Biochemist: The target is the PpiC domain of the foldase PrsA from Streptococcus agalactiae serotype V: TPETSVQVIKLDAEDKAKSVLKDVKADGADFAKIAKEKTTATDKKVEYKFDSAGTTLPKEVMSAAFKLDKNGVSDVVSTVDSTTYKTSYYIIKVTD

The starting antibody Fv is: VH: EVQLQQSGPELVKPGASVKMSCKASGYGASVNVMNWVKQSHGKSLEWIGRIIADHGITFYNQKFKGKATLTVDKSSRTAHMELRSLTSADSALYFCVRGGDDSDNYFAYWGQGTTVTVSS VL: DILLTQSPAILSVSPGERVSFSCRASQSIGNNLHWYQQRTNGSPRLVIKYASTLESGIPSRFSGSGSGTDFTLSINSVESEDIADYYCQQDLKGPVTFGGGTKLEIK

In silico complex, binder last:
Amino acid sequence: TPETSVQVIKLDAEDKAKSVLKDVKADGADFAKIAKEKTTATDKKVEYKFDSAGTTLPKEVMSAAFKLDKNGVSDVVSTVDSTTYKTSYYIIKVTD
Amino acid sequence: EVQLQQSGPELVKPGASVKMSCKASGYGASVNVMNWVKQSHGKSLEWIGRIIADHGITFYNQKFKGKATLTVDKSSRTAHMELRSLTSADSALYFCVRGGDDSDNYFAYWGQGTTVTVSS
Amino acid sequence: DILLTQSPAILSVSPGERVSFSCRASQSIGNNLHWYQQRTNGSPRLVIKYASTLESGIPSRFSGSGSGTDFTLSINSVESEDIADYYCQQDLKGPVTFGGGTKLEIK
């Protein structure tokens, strides 16, 4: 199965996600470095592959990644967990 | 520091509706995710619901579906709760509450409460 | 819905004593348990988040412990300002639920 490689930044508030989005879309930005600095993911994980057994990424994140070309950076993707009622925010870059 | 300022007390007749407000102020203030809690007789706390404005989604405690309606006006940083078809059982103290961030489901910030008294 | 049972309903202690508040969940909630203090005529105030993490601005005499189903809030030397009702709250599964509360009194 083809693999898609992505870098992901998880954030805990809409306004924080919009700020980080501006940072990663700036000329010369290093997405991976910003992601490691800013992610609120507990494990600080930034790198993901879609067809791995350990896909903990929400479906909205994977869907957004699917629409990007290599090196594309998404807009802010927000998710709502129907079990916990928690919201989370993500920014994605496809790295393949 | 975020502060939540709620509208004043309401004295209403059975069968009426009330709409109360909760205005967020201070650095980092947001109403994108807001919760409401009922406190009866100064004791039991009941979660009413959560509105997530950027998704247009509201989760309600089943007990309050049809009773409460939650809305948000992001431009004025104000959340609202409307309670309809009031009875004496609705007499309580109502709080708006939010977490530290949008993702948090613990409640770091509480309004001062709005007292609703339903009397004949 | 996840039921939170707090016991006892009332704790009556002397200043300087150590007290512990109990909260038991009807099913495992990991560390998704938070504690609040509510003084008379006041709004609830977050004391402990995620079972054991002290909220900023809360005195260090407060601590929390437990995971799964059994949780404890402790005050290691009670002061008069600690007179209040204490509530636990879970956020693992909606609807969000609270315990029935424990009242702390000073003898």
């Amino acid at each position: 199965t083809p693999e898609t490689s992505v870098q992901v930044i998880k954030l805990d508030a809409e306004d924080k996600a919009k700020s980080v989005l501006k940072d990663v879309k700036a000329d010369g930005a290093d997405f991976a470095k910003i992601a490691k600095e800013k992610t609120t993911a507990t494990d600080k994980k930034v790198e993901y592959k879609f067809d791995s057994a350990g896909t903990t990424l929400p479906k909205e994140v994977m869907s957004a990644a699917f629409k990007l070309d290599k090196n594309g950076v998404s807009d802010v993707v927000s998710t709502v967990d129907s079990t916990t009622y928690k919201t989370s925010y993500y920014i994605i870059k496809v790295t393949d | 520091e975020v502060q939540l300022q709620q509208s004043g007390p309401e004295l209403v007749k059975p069968g009426a509706s009330v709409k109360m407000s909760c205005k967020a102020s201070g650095y980092g203030a947001s109403v994108n995710v807001m919760n409401w809690v009922k406190q009866s007789h100064g004791k039991s706390l009941e979660w009413i619901g959560r509105i997530i404005a950027d998704h247009g989604i509201t989760f309600y405690n089943q007990k309050f579906k049809g009773k409460a309606t939650l809305t948000v006006d992001k431009s004025s940083r104000t959340a609202h709760m409307e309670l309809r078809s009031l009875t004496s059982a609705d007499s309580a103290l109502y709080f708006c509450v939010r977490g530290g961030d949008d993702s948090d489901n613990y409640f770091a910030y509480w309004g001062q409460g709005t007292t609703v008294t339903v009397s004949s | 819905d996840i039921l939170l049972t707090q016991s006892p309903a009332i704790l009556s202690v002397s200043p300087g004593e150590r007290v512990s508040f109990s909260c038991r969940a009807s099913q495992s909630i990991g560390n998704n348990l938070h504690w609040y203090q509510q003084r008379t005529n006041g709004s609830p105030r977050l004391v402990i988040k995620y079972a054991s993490t002290l909220e900023s601005g809360i005195p260090s005499r407060f601590s929390g412990s437990g995971s799964g189903t059994d949780f404890t809030l402790s005050i290691n030397s009670v002061e008069s300002e600690d007179i209040a009702d204490y509530y636990c709250q879970q956020d693992l599964k909606g609807p969000v639920t609270f315990g029935g509360g424990t009242k702390l009194e000073i003898k």

Structural biologist: Every structure and binding change here is a computed prediction, not a measurement.

Biochemist: Numbering each chain sequentially, with H: for heavy, L: for light and target residues unprefixed, what do H:D101E and L:L92P do?

Structural biologist: H:Asp101, in CDR-H3, pairs with Lys16 and touches Ala13 and the like-charged Asp12; L:Leu92, in CDR-L3, grazes Thr83 and Thr84. The substitutions are expected to help, making this the parent, our running best. H:Glu101 forms a backbone hydrogen bond with Lys16, and H:Arg98 gains a salt bridge to Asp15. Less repulsion from Asp12 may contribute, though neither substitution is isolated.

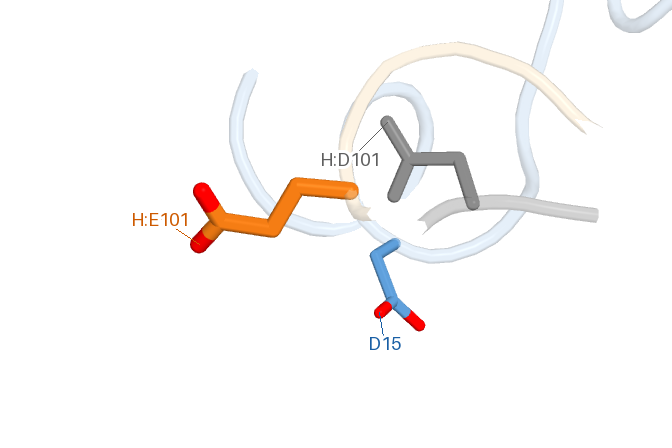
H:D101E near Asp15, with the old side chain gray and overlaid on the new pose, the new one orange and the target blue. Each close-up shows one of several predicted models, with close polar atoms joined by dashes; the text counts only contacts that most of the models share.

Biochemist: What about H:F59I with H:S103R? H:Phe59, in CDR-H2, lies against Val80, Ser82 and Tyr85, while H:Ser103 skims Asp12 and Ala13.

Structural biologist: That design is predicted to bind more weakly. H:Arg103 pairs with Asp12, but H:Ile59 reaches only Tyr85. The lost packing may outweigh the salt bridge.

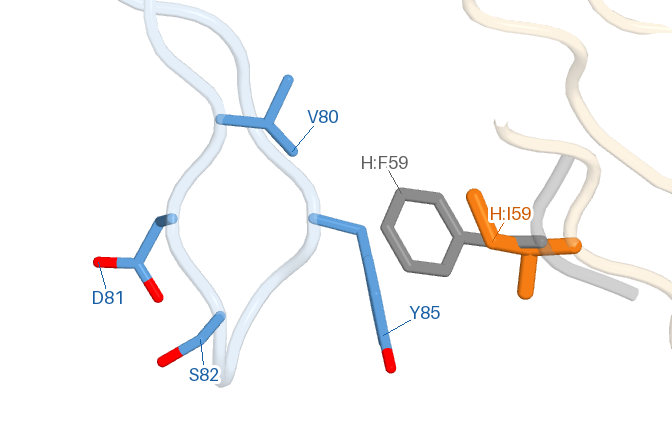
H:F59I beside Val80, Ser82 and Tyr85.

Biochemist: H:Ser30, in CDR-H1, hydrogen-bonds to Glu14, and L:Gly94 lightly touches Thr83 through Tyr85. How do H:S30G and L:G94E fare?

Structural biologist: They are expected to hurt. L:Glu94 settles against Tyr85, but glycine lacks the hydroxyl for Glu14, a possible cost even though neighboring residues form new bonds there.

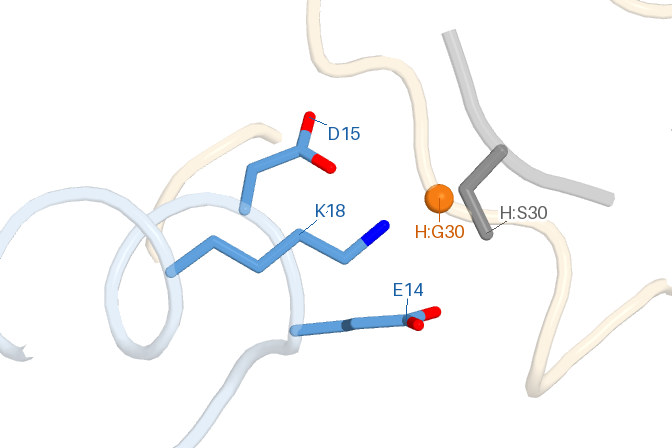
H:S30G near Glu14, Asp15 and Lys18.

Biochemist: And H:D104S with L:P92L? H:Asp104 brushes Asp12, Ala13, Thr87 and Tyr89; L:Pro92 brushes Thr84 and Lys86.

Structural biologist: Binding is predicted to be far weaker. Both new residues make little contact, and the bonds from H:Arg98 to Asp15 and H:Glu101 to Lys16 disappear, suggesting that CDR-H3 shifts.

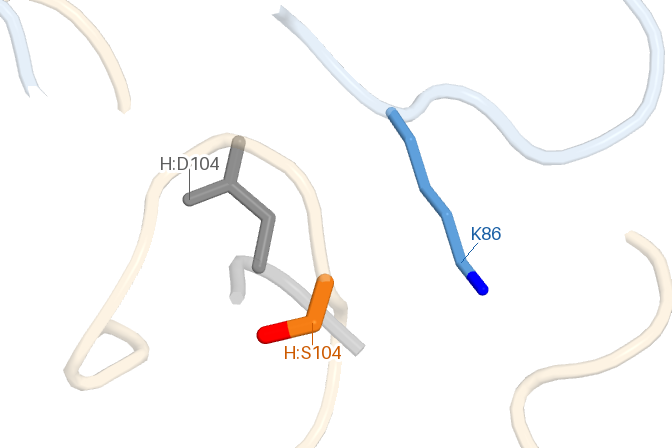
H:D104S near Lys86, with the old binder overlaid on the new pose.

Biochemist: Take H:G28K with H:F59R. The glycine just reaches Asp15, and the phenylalanine covers its three-residue patch.

Structural biologist: The pair is predicted to be deleterious. H:Lys28 forms no salt bridge, H:Arg59 keeps only Tyr85, and H:Arg50 loses its bond to the Tyr85 backbone. Arginine probably covers this largely nonpolar patch poorly.

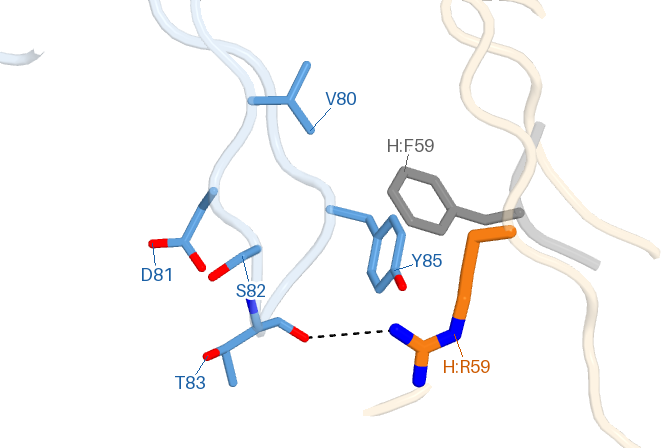
H:F59R beside Val80, Ser82 and Tyr85.

Biochemist: H:Val33, in CDR-H1, is in faint contact with Thr87 and Tyr89. What does H:V33H do?

Structural biologist: It is predicted to be neutral, so the parent stays. Histidine hydrogen-bonds to Thr87 and H:Asp104 gains contacts, but H:Asn105 loses its bond to Lys86, perhaps an even trade.

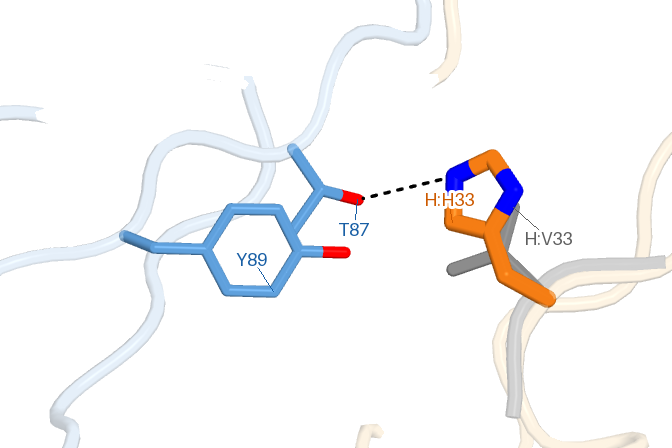
H:V33H beside Thr87 and Tyr89.

Biochemist: H:Glu101 holds Lys16 through the backbone. What happens with H:E101Y?

Structural biologist: This design is predicted to bind more tightly and becomes the parent. Tyrosine keeps that bond, lies against Asp15, Lys16 and Ser19, and hydrogen-bonds to Ser19. Its ring likely covers the helix while its hydroxyl finds a polar partner.

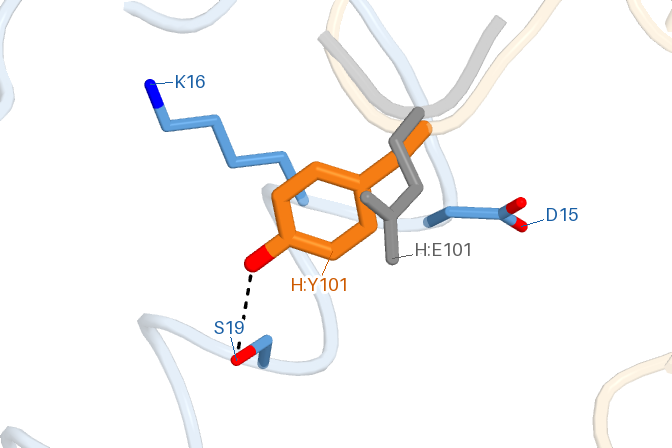
H:E101Y beside Asp15, Lys16 and Ser19.

Biochemist: How about H:F59L with L:P92V, replacing the ring on Val80, Ser82 and Tyr85 and the proline grazing Thr84 and Lys86?

Structural biologist: They are expected to hurt badly. H:Leu59 retains only Tyr85, while L:Val92 stays peripheral. Lost packing may matter, but either substitution could contribute.

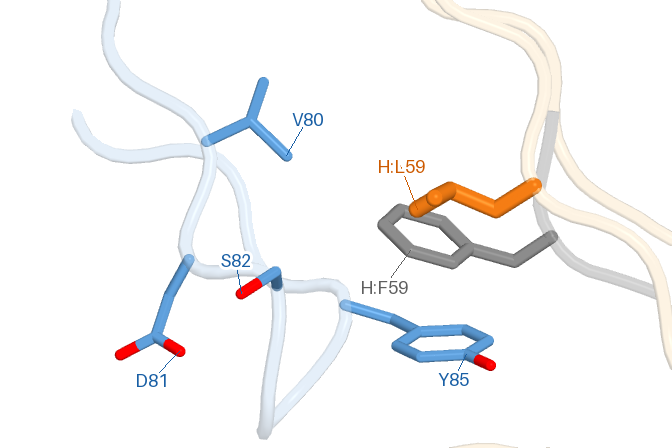
H:F59L beside Val80, Ser82 and Tyr85.

Biochemist: H:Arg50 hydrogen-bonds to the backbone of Tyr85, which H:Phe59 also touches. What of H:R50Q with H:F59N?

Structural biologist: Much weaker binding is predicted, with no reliable placement of the antibody. Shorter, neutral polar side chains might undo both holds on Tyr85.

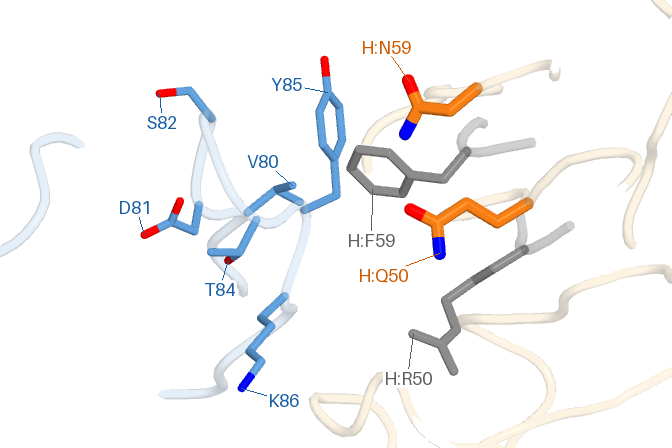
H:F59N and H:R50Q with Val80, Ser82, Tyr85 and Lys86.

Biochemist: And H:D104Y, where the aspartate only skirts Asp12, Thr87 and Tyr89?

Structural biologist: It is predicted to be harmless but no better, and is not kept. Tyrosine rests on Ala13 and Tyr89 and bonds to the Glu14 backbone. H:Tyr101 stops packing against Ser19, possibly cancelling the gain.

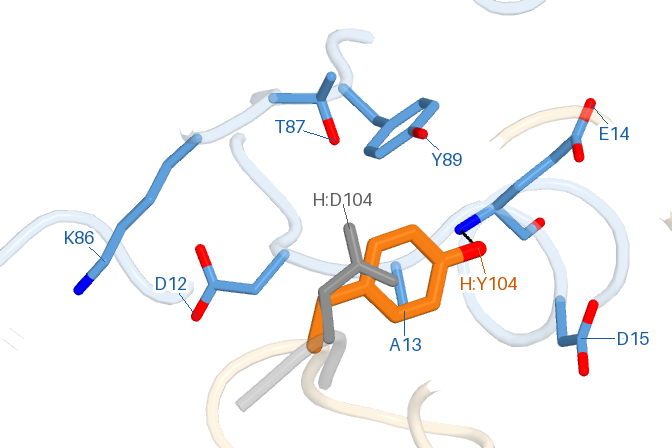
H:D104Y among Asp12, Ala13, Glu14, Thr87 and Tyr89.

Biochemist: Consider H:S30W with H:Y101H. The serine bonds to Glu14; the tyrosine spans Asp15, Lys16 and Ser19.

Structural biologist: Together they are predicted to be harmful. Tryptophan merely grazes Glu14 and Lys18, and histidine keeps Asp15 and Lys16 but misses Ser19. Either lost hydrogen bond could matter.

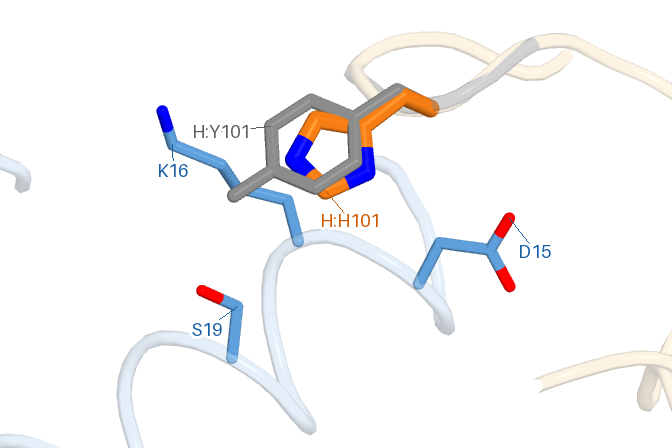
H:Y101H beside Asp15, Lys16 and Ser19.

Biochemist: H:His55, in CDR-H2, hydrogen-bonds to Ser78 and rests on Thr79 and Val80; H:Asp102 skims Asp12, Ala13 and Lys16. What about H:H55Y with H:D102G?

Structural biologist: The design is predicted to bind far more weakly, and its pose is uncertain. Tyrosine may not fit histidine's place on the strand, or glycine may loosen CDR-H3.

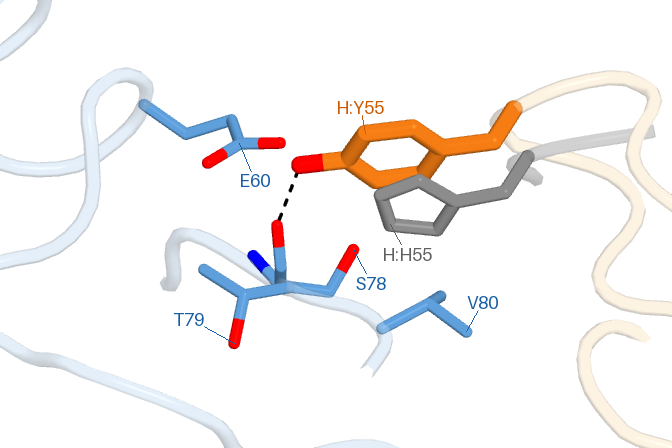
H:H55Y with Glu60, Ser78, Thr79 and Val80.

Biochemist: What do L:P92L and L:K93L do? The proline grazes Thr84 and Lys86, and the lysine has no consistent partner.

Structural biologist: They are predicted to be beneficial, giving a new parent. The leucines touch the target only lightly, around Thr83, Thr84 and Lys86, which explains little. Meanwhile H:Asp104 gains a backbone bond with Asp12 and packs against Ala13 and Tyr89, so the effect may be indirect.

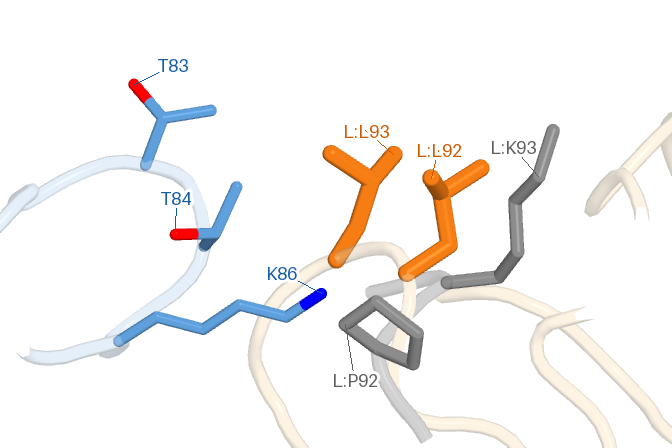
L:P92L and L:K93L near Thr83, Thr84 and Lys86.

Biochemist: How does H:V33H fare in this parent, where valine still brushes Thr87 and Tyr89?

Structural biologist: Again it is predicted to be neutral and is left out. Histidine only skims Glu14 and Tyr89, and L:Asp91 loses its salt bridge to Lys86 without evident cost.

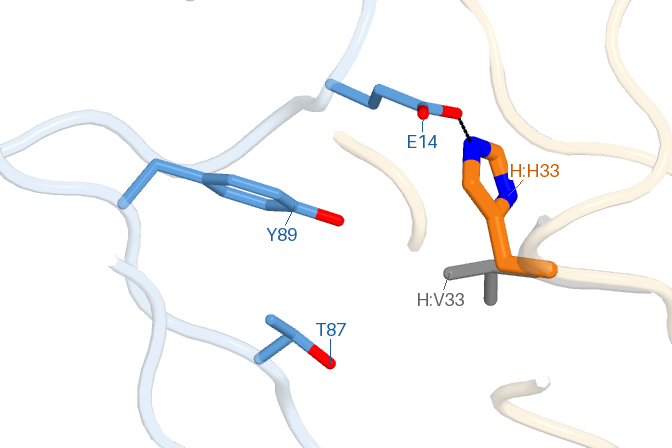
H:V33H near Glu14, Thr87 and Tyr89.

Biochemist: And H:D104F with L:D91K? H:Asp104 now bonds to Asp12, Glu14 and Tyr89, while L:Asp91 pairs with Lys86.

Structural biologist: They are expected to hurt severely, and no dependable pose emerges. Lysine facing Lys86 should repel, and phenylalanine has no side-chain hydrogen bonds to offer; their shares cannot be separated.

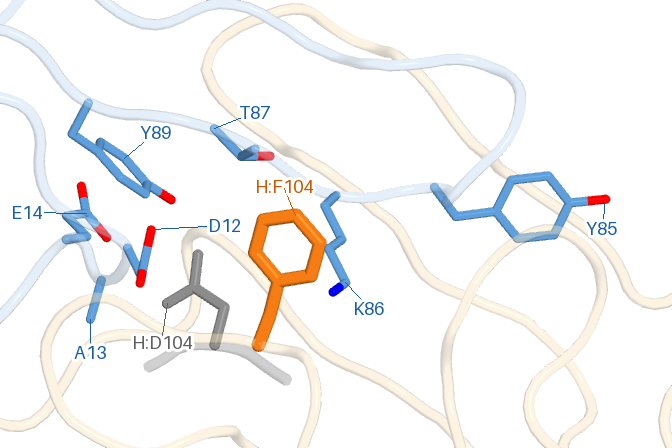
H:D104F among Asp12, Ala13, Glu14 and Tyr89, with the variant overlaid on the earlier pose.

Biochemist: What does H:F59L do alone, with the ring still on Val80, Ser82 and Tyr85?

Structural biologist: It is predicted to weaken binding. Leucine again reaches only Tyr85, suggesting that the patch needs the ring's breadth as well as its hydrophobicity.

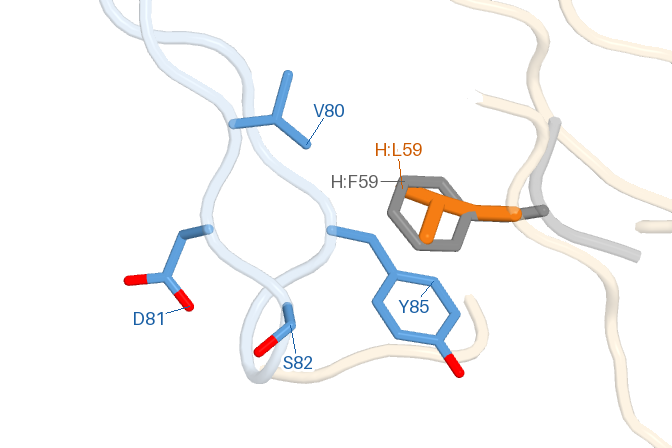
H:F59L beside Val80, Ser82 and Tyr85.

Biochemist: H:Gly100, in CDR-H3, lightly touches Ala13 and Asp15. What about H:G100T?

Structural biologist: It is expected to hurt. Threonine just grazes Ala13, so contacts explain little; its branched side chain may strain the loop.

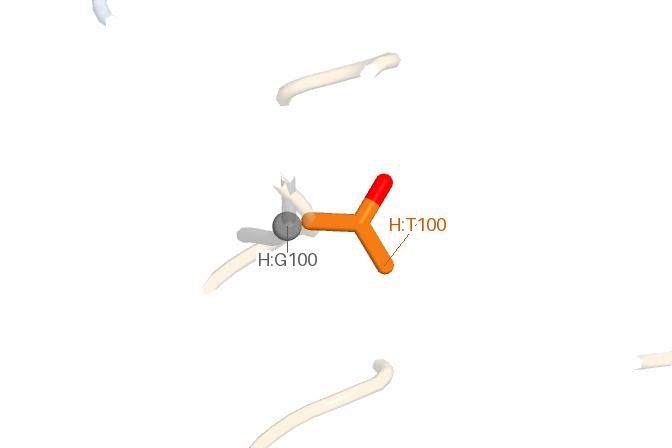
H:G100T, with no target residue close enough to draw.

Biochemist: Which design is best overall?

Structural biologist: The one carrying H:D101Y and L:K93L, with L:Leu92 restored. It has a confident pose and is predicted to bind far more tightly than the start: VH: EVQLQQSGPELVKPGASVKMSCKASGYGASVNVMNWVKQSHGKSLEWIGRIIADHGITFYNQKFKGKATLTVDKSSRTAHMELRSLTSADSALYFCVRGGYDSDNYFAYWGQGTTVTVSS VL: DILLTQSPAILSVSPGERVSFSCRASQSIGNNLHWYQQRTNGSPRLVIKYASTLESGIPSRFSGSGSGTDFTLSINSVESEDIADYYCQQDLLGPVTFGGGTKLEIK

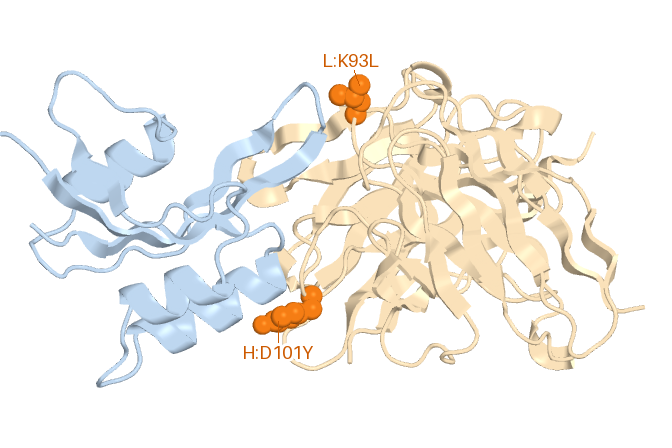
The final complex, with the target pale blue, the binder pale orange and side chains differing from the start as orange spheres.

Biochemist: So what does this target want from a binder?

Structural biologist: The predictions favor aromatic coverage in two places: H:Tyr101 on the helix at Asp15, Lys16 and Ser19, and H:Phe59 across Val80, Ser82 and Tyr85. Single substitutions support both.

On less direct evidence, they favor polar partners nearby: H:Ser30 for Glu14, H:Arg98 for Asp15, H:His55 for Ser78, H:Arg50 for the Tyr85 backbone and L:Asp91 for Lys86. H:Asp104 bridges Asp12 to Tyr89, though tyrosine was tolerated there in an earlier parent. Leucines at L:92 and L:93 are favored as a pair.

The predictions argue against replacing H:Phe59, putting threonine at H:100 and, more tentatively, facing Lys86 with positive charge. An added contact is no sure gain when another is lost elsewhere.